Student: The target is methylated-DNA--[protein]-cysteine S-methyltransferase: MNNLRNKVLKLTSGIPKGNITTYKILAEKLGTKAYRAVGTALKNNPTPIIIPCHRVVKSNGELGEFSSKVYKKEDLLREEGIEIKNNRIVDFKEKLYRF

The starting antibody Fv, numbered sequentially along each chain, is: VH: QVQLVQSGAEVKKPGASVKVSCKASGYTETKDKFEWVRQAPRQGLEWMGEIFSKPGVTRLNQKFKDRVTMTRDTSTSTVYMELSSLRSEDTAVYYCAREDILTDDEYWGQGTLVTVSS VL: DIVMTQTPLSLSVTPGQPASISCRSSQSLSIKGLSFQLYWYLHKPGQPPQLLIYETSNRASGVPDRFSGSGSGTDFTLKISRVEAEDVGVYYCMQQFLLPHTFGGGTKVEIK

Predicted starting complex, target first:
């Protein structure tokens, strides 16, 4: 496991504004199938926005959870030019960042 | 073996800019990030910022936000740090460092002395 | 910015004896469930800085096992079990928990 959480946050820091990735893509990049551990690492992000965990969504294009008391995930994504309809990323494949 | 080779020493006047290069040799494309750290004479180390290798996302120390730019040229395996509006307190040795995010391996360039004097 | 305070500022050690360097952060370097984001570097004369310890206690590749790191919360320690002549230089702790990343002020290690 060797600091999986730290590596998740480091890779997430590199996701460009205006793009998104998925929990599955992050896990695959780290050579693991521990999808829940990836999700937990993002949930425990000490600095949301600075480390852009809001840019990580589900493989089906649904937003997934976001643990900020101040900001909504959809609002942050819309501010970055990402459209959301029915809790899903519009033009998902075009916005997808694969590392 | 990965080596980082930086551009040579520079002497600049206040108000000028400097662009320091850092070329990776023996480098195979991986998930990595480059960092820039400086050390002024008789002082400690100071973090300036980082650039992720794809697509070149940067996170900068706000102390330098308006004066520092970090870029990458993938065709030459080179990263750059440009510091503008130079002041005498910017006299320092500037280091680049590369971290392989997946393996935690870290490599440093030899340093570049930048002297700012009138 | 997170302030990193190192003690002592300098250390003069008889070869073969242990050394211990302390680093205190102005705030905790983790939240629940994350490892502490504390790094140790050695800056030898005439060389670039070298990573010794990453994430509190993990030795970097090629670093001898006489170096060990420990700590939690705001208090961190680098230990050298038997100081050798090649260990001379300035040691820095560094946090990567919040931006900007910050270094301690350094601890100079010399041989008696």
């Amino acid at each position: 496991m060797n600091n999986l959480r730290n590596k998740v946050l480091k890779l997430t820091s590199g996701i460009p504004k205006g793009n998104i990735t998925t929990y599955k893509i992050l896990a695959e990049k780290l050579g693991t199938k521990a999808y829940r551990a990836v999700g937990t690492a993002l949930k425990n992000n000490p600095t949301p926005i600075i480390i852009p965990c809001h840019r990580v969504v589900k493989s089906n294009g649904e937003l997934g959870e976001f643990s900020s008391k101040v900001y909504k995930k959809e609002d942050l994504l819309r501010e970055e030019g990402i459209e959301i309809k029915n809790n899903r990323i519009v033009d998902f494949k075009e916005k997808l960042y694969r590392f | 073996q990965v080596q980082l080779v930086q551009s040579g020493a520079e002497v600049k006047k206040p108000g000028a800019s400097v662009k320091v290069s850092c070329k990776a040799s023996g480098y195979t494309e991986t998930k990595d990030k480059f960092e820039w750290v400086r050390q002024a004479p008789r002082q400690g180390l100071e973090w300036m910022g980082e650039i992720f290798s794809k697509p070149g996302v940067t996170r900068l120390n706000q102390k330098f936000k308006d004066r520092v730019t970090m870029t990458r040229d993938t065709s030459t395996s080179t990263v750059y740090m440009e510091l503008s509006s130079l002041r005498s307190e910017d006299t320092a040795v500037y280091y680049c460092a590369r971290e392989d995010i997946l393996t935690d391996d870290e490599y440093w360039g030899q340093g570049t002395l930048v002297t700012v004097s009138s | 910015d997170i302030v990193m305070t190192q003690t002592p500022l300098s250390l003069s050690v008889t070869p073969g004896q242990p050394a211990s360097i302390s680093c205190r952060s102005s705030q905790s370097l983790s939240i629940k469930g994350l490892s502490f984001q504390l790094y140790w570097y050695l800056h030898k004369p005439g060389q670039p800085p070298q990573l010794l310890i990453y994430e509190t206690s993990n030795r970097a590749s090629g670093v001898p096992d006489r170096f060990s790191g420990s700590g939690s919360g705001t208090d961190f320690t680098l230990k050298i079990s038997r100081v050798e002549a090649e260990d001379v230089g300035v040691y820095y702790c560094m946090q990567q928990f919040l931006l900007p990343h910050t270094f301690g002020g350094g601890t100079k290690v010399e041989i008696k």

Where do they meet?

Tutor: Every structure and binding effect here is computed rather than measured. I label binder residues heavy or light; the rest are the target's. Heavy CDR-H3 meets a helix bearing K7, K10 and L11, while CDR-H2 covers S13, G14, P16 and Y97. The light chain contacts N3, R5, N6 and the loop around P46.

Student: Each step builds on the template, the best design so far. What do heavy P55->V and heavy R59->V do?

Tutor: They are predicted to diminish binding sharply. In CDR-H2, heavy P55 rests against P16 and Y97, and heavy R59 hydrogen-bonds to S13. Valine's side chain cannot make that bond, but the variant has no reliable pose to explain the loss.

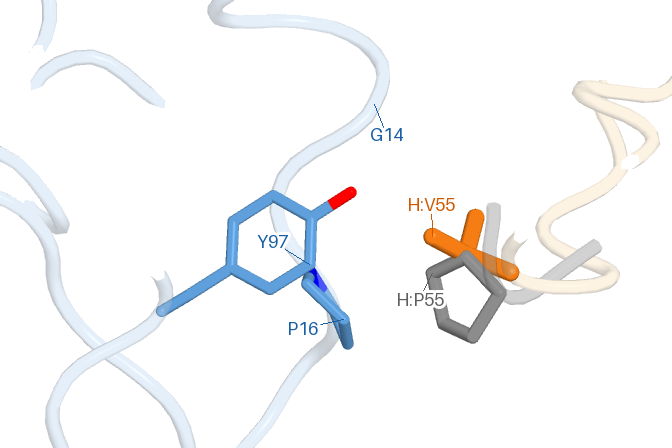
Heavy P55->V overlaid on the earlier pose near G14, P16 and Y97, with the old side chain gray, the new orange and target residues blue. Each close-up shows one of several predicted models, with close polar atoms joined by dashes; the discussion ignores those that don't recur across predictions.

Student: How about heavy D104->Y with light Y54->N?

Tutor: The pair comes out far behind in the prediction. Heavy D104 forms a salt bridge with K7, while light Y54, in the framework, grazes N3. Removing the acid may be costly, though the new pose is uncertain.

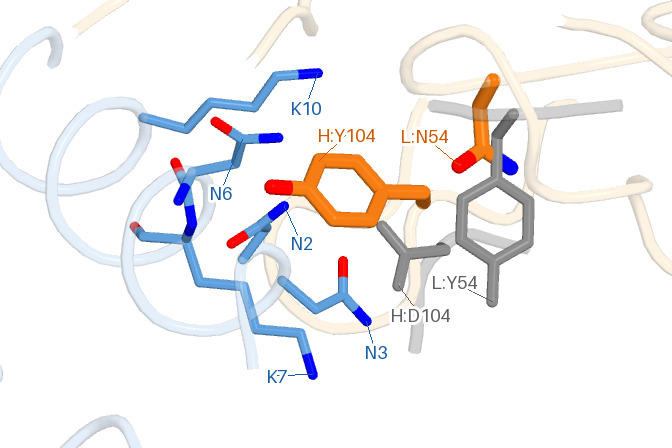
Heavy D104->Y and light Y54->N near target N3, N6, K7 and K10.

Student: And light I31->Y with light Y39->Q?

Tutor: This is predicted to boost binding greatly, and both changes enter the template. In CDR-L1, light I31 contacts only P46, whereas tyrosine spreads over N44, N45 and P46. Light Y39 brushes K10, and its replacement makes no lasting contact. The broad ring plausibly covers the target loop better, but neither change is tested alone.

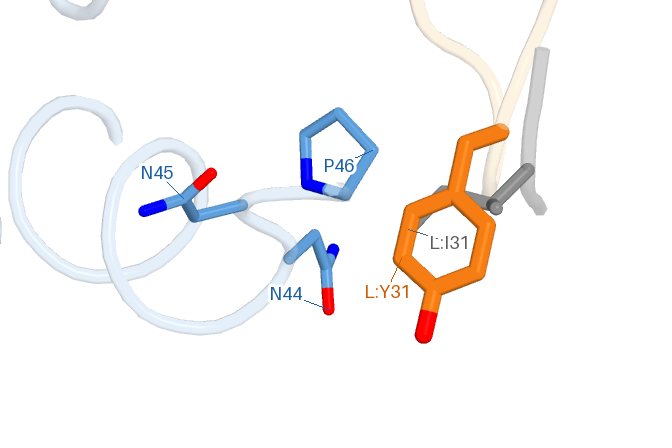
Light I31->Y beside target N44, N45 and P46.

Student: What does heavy P55->S do?

Tutor: It is expected to enhance affinity substantially and is carried forward. Serine keeps the packing against P16 and Y97 and adds a hydrogen bond to the G14 backbone, while neighbouring heavy K54 gains contact with F99. Its small hydroxyl side chain seems to satisfy a backbone group that proline cannot.

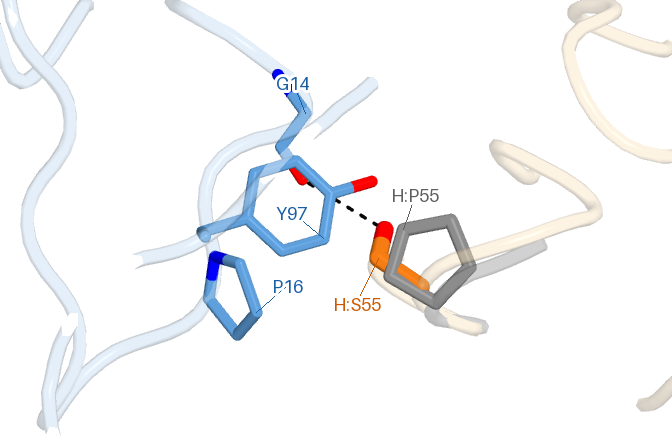
Heavy P55->S beside target G14, P16 and Y97.

Student: What about heavy F52->Q?

Tutor: It underperforms badly in silico. This CDR-H2 ring lies across S13 and G14, but glutamine keeps only G14, and heavy R59 loses its bond to S13. Despite contacts gained elsewhere, a flat ring appears better suited to the surface that glycine leaves open.

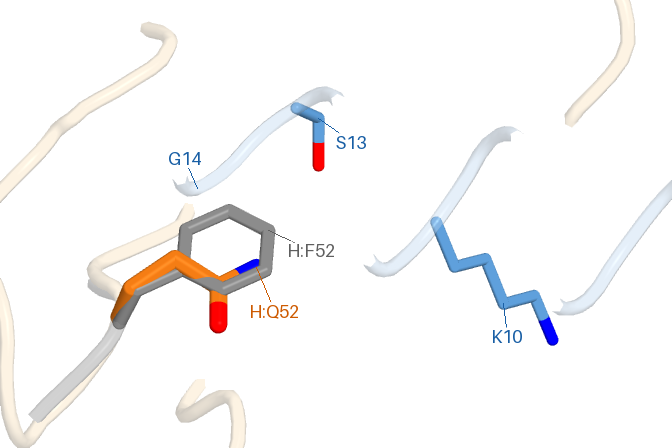
Heavy F52->Q near target K10, S13 and G14.

Student: And heavy E99->D with heavy L102->D, in CDR-H3?

Tutor: The variant is predicted to bind much more weakly. Heavy D99 still pairs with K10, and heavy D102 keeps the backbone bond to K7, but leucine's packing against K29 and L30 disappears. Lost nonpolar contact is a likely cause, although the shorter acid at heavy 99 may contribute.

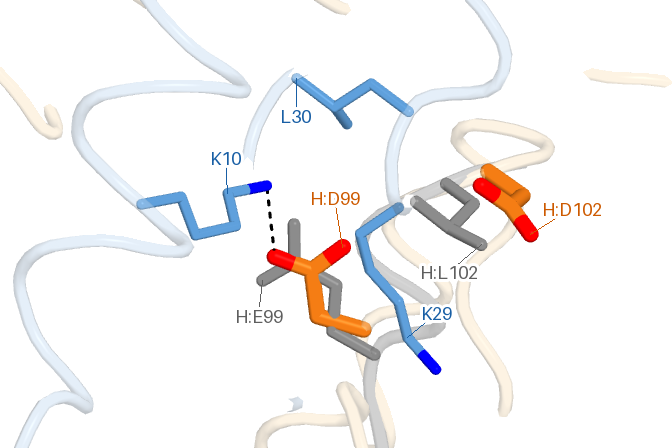
Heavy L102->D and heavy E99->D near target K10, K29 and L30.

Student: What follows from heavy R59->N and light E55->L?

Tutor: They are expected to reduce affinity greatly. In the template, heavy R59 bonds to S13 and light E55, in CDR-L2, lies against N3. One change shortens a polar side chain and the other removes a charge, but the variant cannot be placed reliably, so the cause stays open.

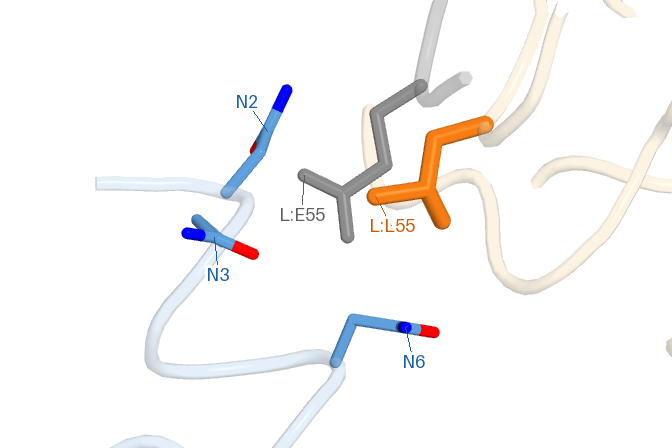
Light E55->L near target N2, N3 and N6.

Student: Suppose the step is heavy V57->K, heavy D104->P and light Y54->R?

Tutor: It falls far behind in the prediction. Heavy V57 normally covers G14 and P16, heavy D104 pairs with K7, and light Y54 has no stable contact. Adding positive charge and removing an acid may suit this lysine-rich site poorly, though no dependable pose supports that inference.

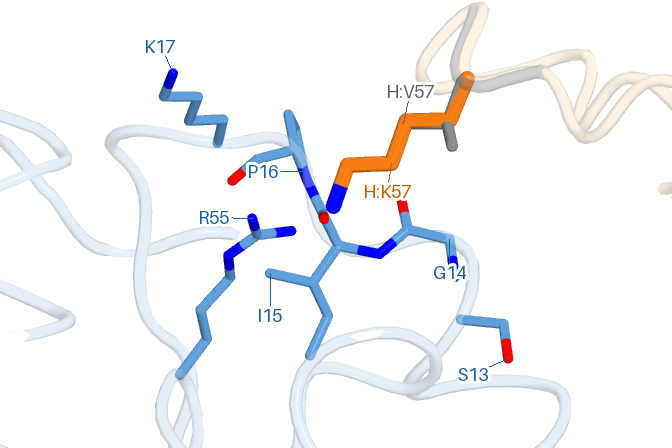
Heavy V57->K overlaid on the earlier pose near target G14, P16 and K17.

Student: How do heavy K31->V, light S35->T and light F36->N fare?

Tutor: They outperform the template in silico, and all three are kept. Heavy K31, in CDR-H1, sits near the similarly charged K29; valine retains contact with K29 and F99 and adds L11. Light S35 only skims N6, whereas light T35 bonds to it through its own backbone. Light 36 has no persistent contact either way. Relieving repulsion may help, but the credit cannot be divided.

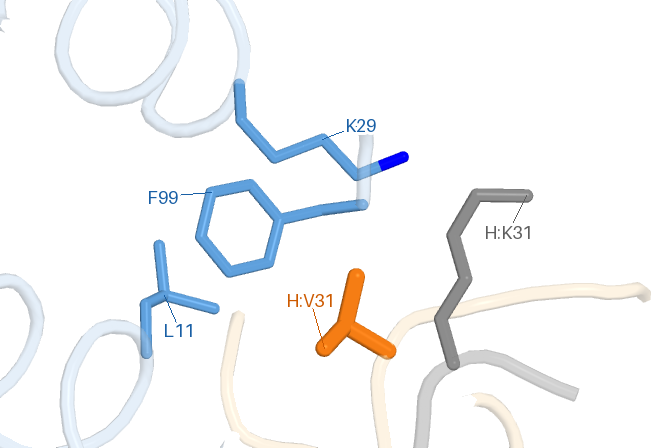
Heavy K31->V beside target L11, K29 and F99.

Student: What about heavy K54->I with heavy I101->D?

Tutor: These are predicted to diminish binding severely. Heavy K54 bonds to the backbone of R98 and F99, and heavy I101 nestles against K10 and L11. The variant sits differently, with heavy I54 near G39, K43 and E65 and heavy D101 at K58 and S59. Those new contacts suggest the original fit is disrupted.

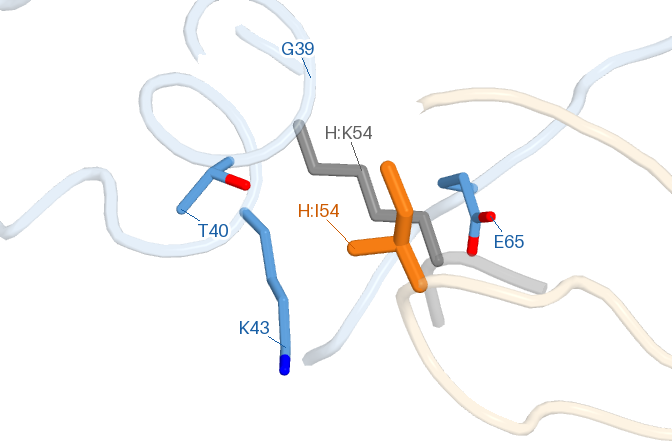
Heavy K54->I near target G39, K43 and E65, with the old binder overlaid on the new pose.

Student: And heavy K54->N, light Y31->Q and light Q37->E?

Tutor: That combination underperforms by a wide margin in silico. Heavy N54 loses the bonds to R98 and F99, and light Q31 just grazes P46 where tyrosine covers N44 and P46. Light E37 adds a hydrogen bond to N6 and a salt bridge to K10, apparently too little to compensate.

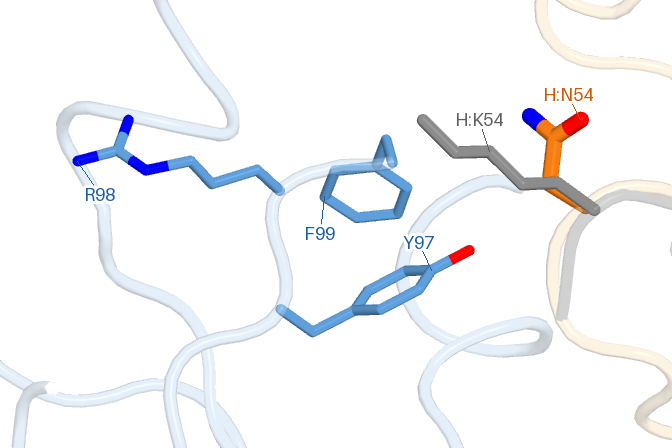
Heavy K54->N near target Y97, R98 and F99.

Student: What happens with heavy V57->L, heavy I101->Q and light K32->T?

Tutor: The design is predicted to bind far more weakly. Heavy L57 keeps G14 but loses P16, and heavy Q101 only brushes K10 and L11, where isoleucine fits closely. Light T32 gives up a backbone bond to R5 and most contact with N44. Heavy R59 gains backbone partners, but loosening several patches probably outweighs that.

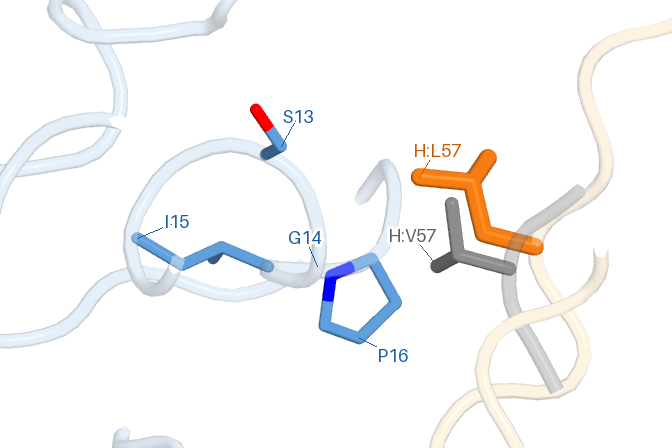
Heavy V57->L near target S13, G14, I15 and P16.

Student: And heavy S55->T with heavy T103->V?

Tutor: They are expected to reduce affinity sharply. The pose shifts: heavy 55 leaves G14, P16 and Y97 for E65, and heavy 103, previously without a steady partner, meets K58 and N60. Threonine's extra methyl might fit poorly in serine's place, but either change could drive the shift.

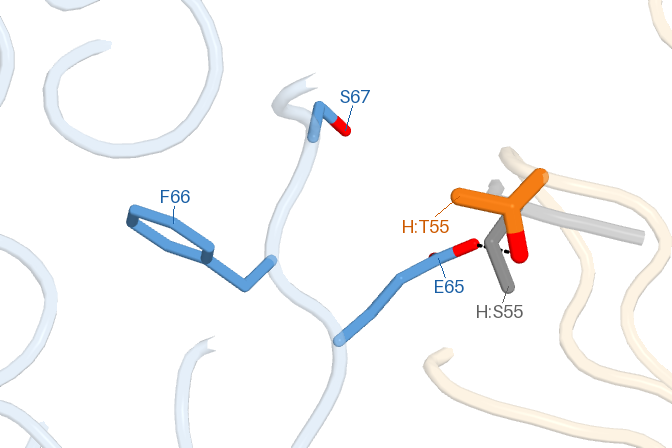
Heavy S55->T near target E65, F66 and S67, with the old binder overlaid on the new pose.

Student: How about heavy K54->Y, light Q37->L and light L99->I?

Tutor: They come out about level in the prediction, so the template stays. Heavy Y54 trades bonds to R98 and F99 for bonds to L11 and Y97, lying against G14, Y97 and F99. Light L37 still contacts N6, and light I99 engages I50 more fully. Hydrogen bonds to S13, N6 and N3 vanish elsewhere, so gains and losses may cancel.

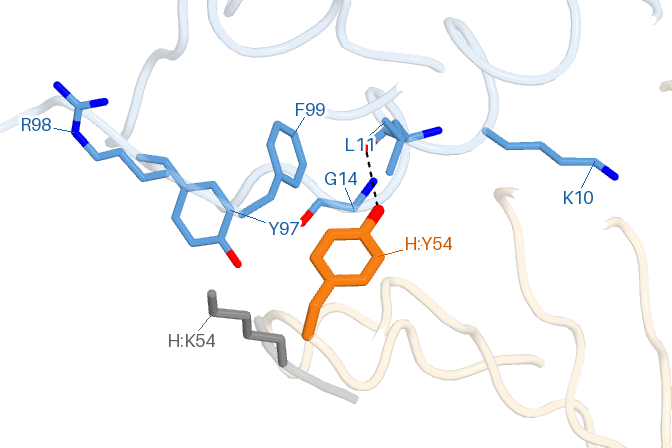
Heavy K54->Y near target L11, G14, Y97 and F99.

Student: What does heavy S55->H do?

Tutor: It is predicted to diminish binding. Histidine still meets P16 and Y97 but loses the bond to G14, and heavy K54 loses its bond to F99. This single change suggests that packing alone cannot replace what serine offers.

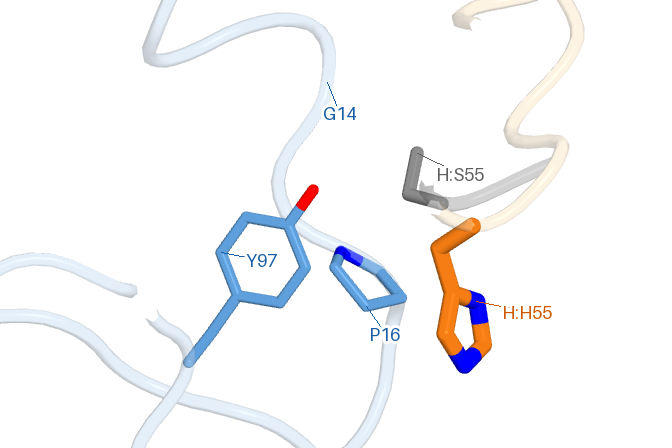
Heavy S55->H beside target G14, P16 and Y97.

Student: And light G33->Q with light N58->Q?

Tutor: Predicted binding is essentially unchanged, and neither is kept. Light G33 hardly reaches R5, while light Q33 contacts R5 and N44 and bonds to both through its backbone. Light 58 has no steady partner either way. Elsewhere CDR-L1 gains contacts around N44 but loses some with N6, which looks like an even trade.

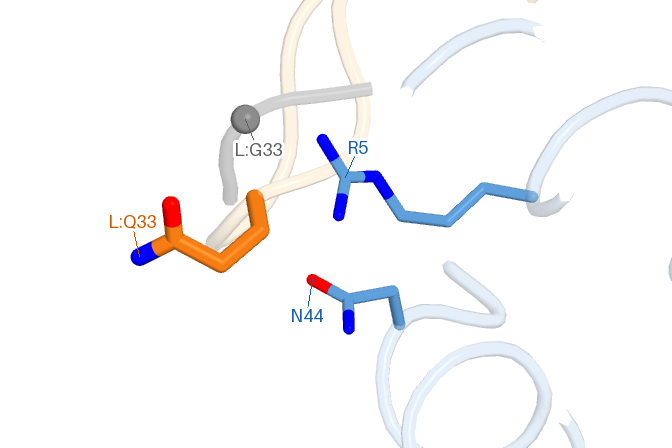
Light G33->Q beside target R5 and N44.

Student: What about heavy K54->D, heavy R59->F and light Y31->L?

Tutor: They underperform heavily in silico. The original residues bond to R98, F99 and S13 and cover N44 and P46. Aspartate and phenylalanine side chains cannot donate hydrogen bonds as lysine and arginine do, which may matter, but the pose is too uncertain to tell.

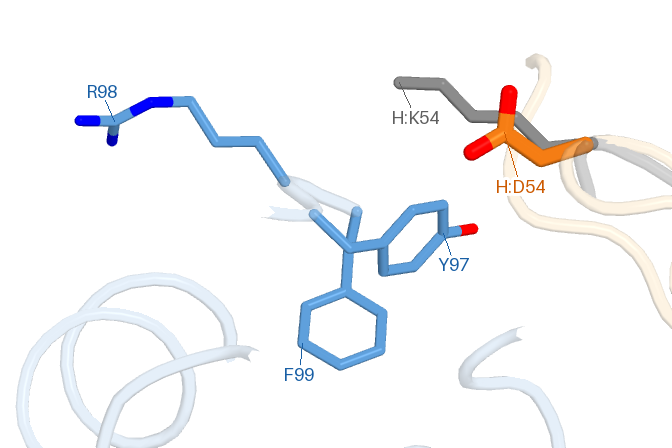
Heavy K54->D overlaid on the earlier pose near target Y97, R98 and F99.

Student: And heavy S55->Q with light L34->W?

Tutor: This pair comes out behind in the prediction. Glutamine keeps the G14 bond and adds one to Y97, while tryptophan adds N6 to leucine's contacts with R5, L9 and P46. However, heavy K54 loses its bonds to R98 and F99, and heavy V31 leaves F99. The larger side chains may gain contacts at other residues' expense.

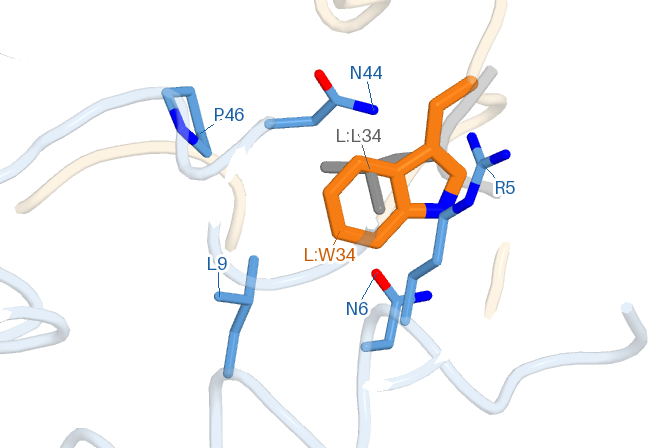
Light L34->W near target R5, N6, L9 and P46.

Student: Which design is best overall?

Tutor: The one carrying heavy K31->V and P55->S with light I31->Y, S35->T, F36->N and Y39->Q. It has a confidently modelled interface and is predicted to bind far more tightly than the start.

Its sequence is: VH: QVQLVQSGAEVKKPGASVKVSCKASGYTETVDKFEWVRQAPRQGLEWMGEIFSKSGVTRLNQKFKDRVTMTRDTSTSTVYMELSSLRSEDTAVYYCAREDILTDDEYWGQGTLVTVSS VL: DIVMTQTPLSLSVTPGQPASISCRSSQSLSYKGLTNQLQWYLHKPGQPPQLLIYETSNRASGVPDRFSGSGSGTDFTLKISRVEAEDVGVYYCMQQFLLPHTFGGGTKVEIK

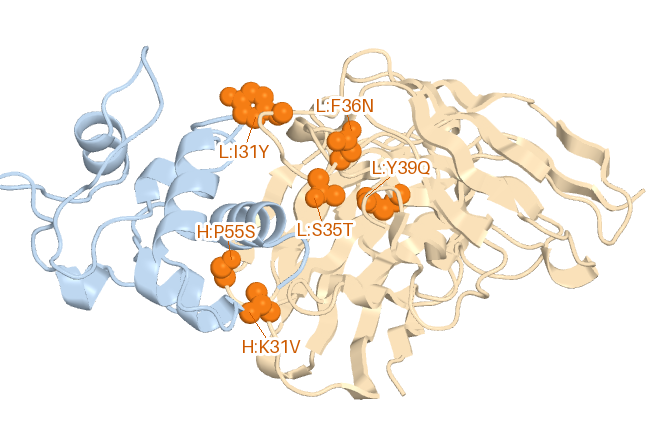
The final complex, with the target pale blue, the binder pale orange and side chains that differ from the start as orange spheres.

Student: So what does this target want from a binder?

Tutor: The predictions favor acids at heavy 99 and 104 facing K10 and K7, with nonpolar side chains at heavy 31, 101 and 102 around L11 and K29. Near G14 they favor an aromatic ring at heavy 52 and a small hydrogen-bonding serine at heavy 55, the preferences that single changes support directly.

More tentatively, they favor valine at heavy 57, arginine at heavy 59 for S13, and a long hydrogen-bond donor at heavy 54 near F99. On the light chain, they favor tyrosine at light 31 and leucine at light 34 against P46, with CDR-L1 staying in touch with N6.

They argue against positive charge beside the target's lysines, polar replacements for the nonpolar packing residues, and extra bulk at heavy 55. Added contacts seem to offer little when they displace existing ones.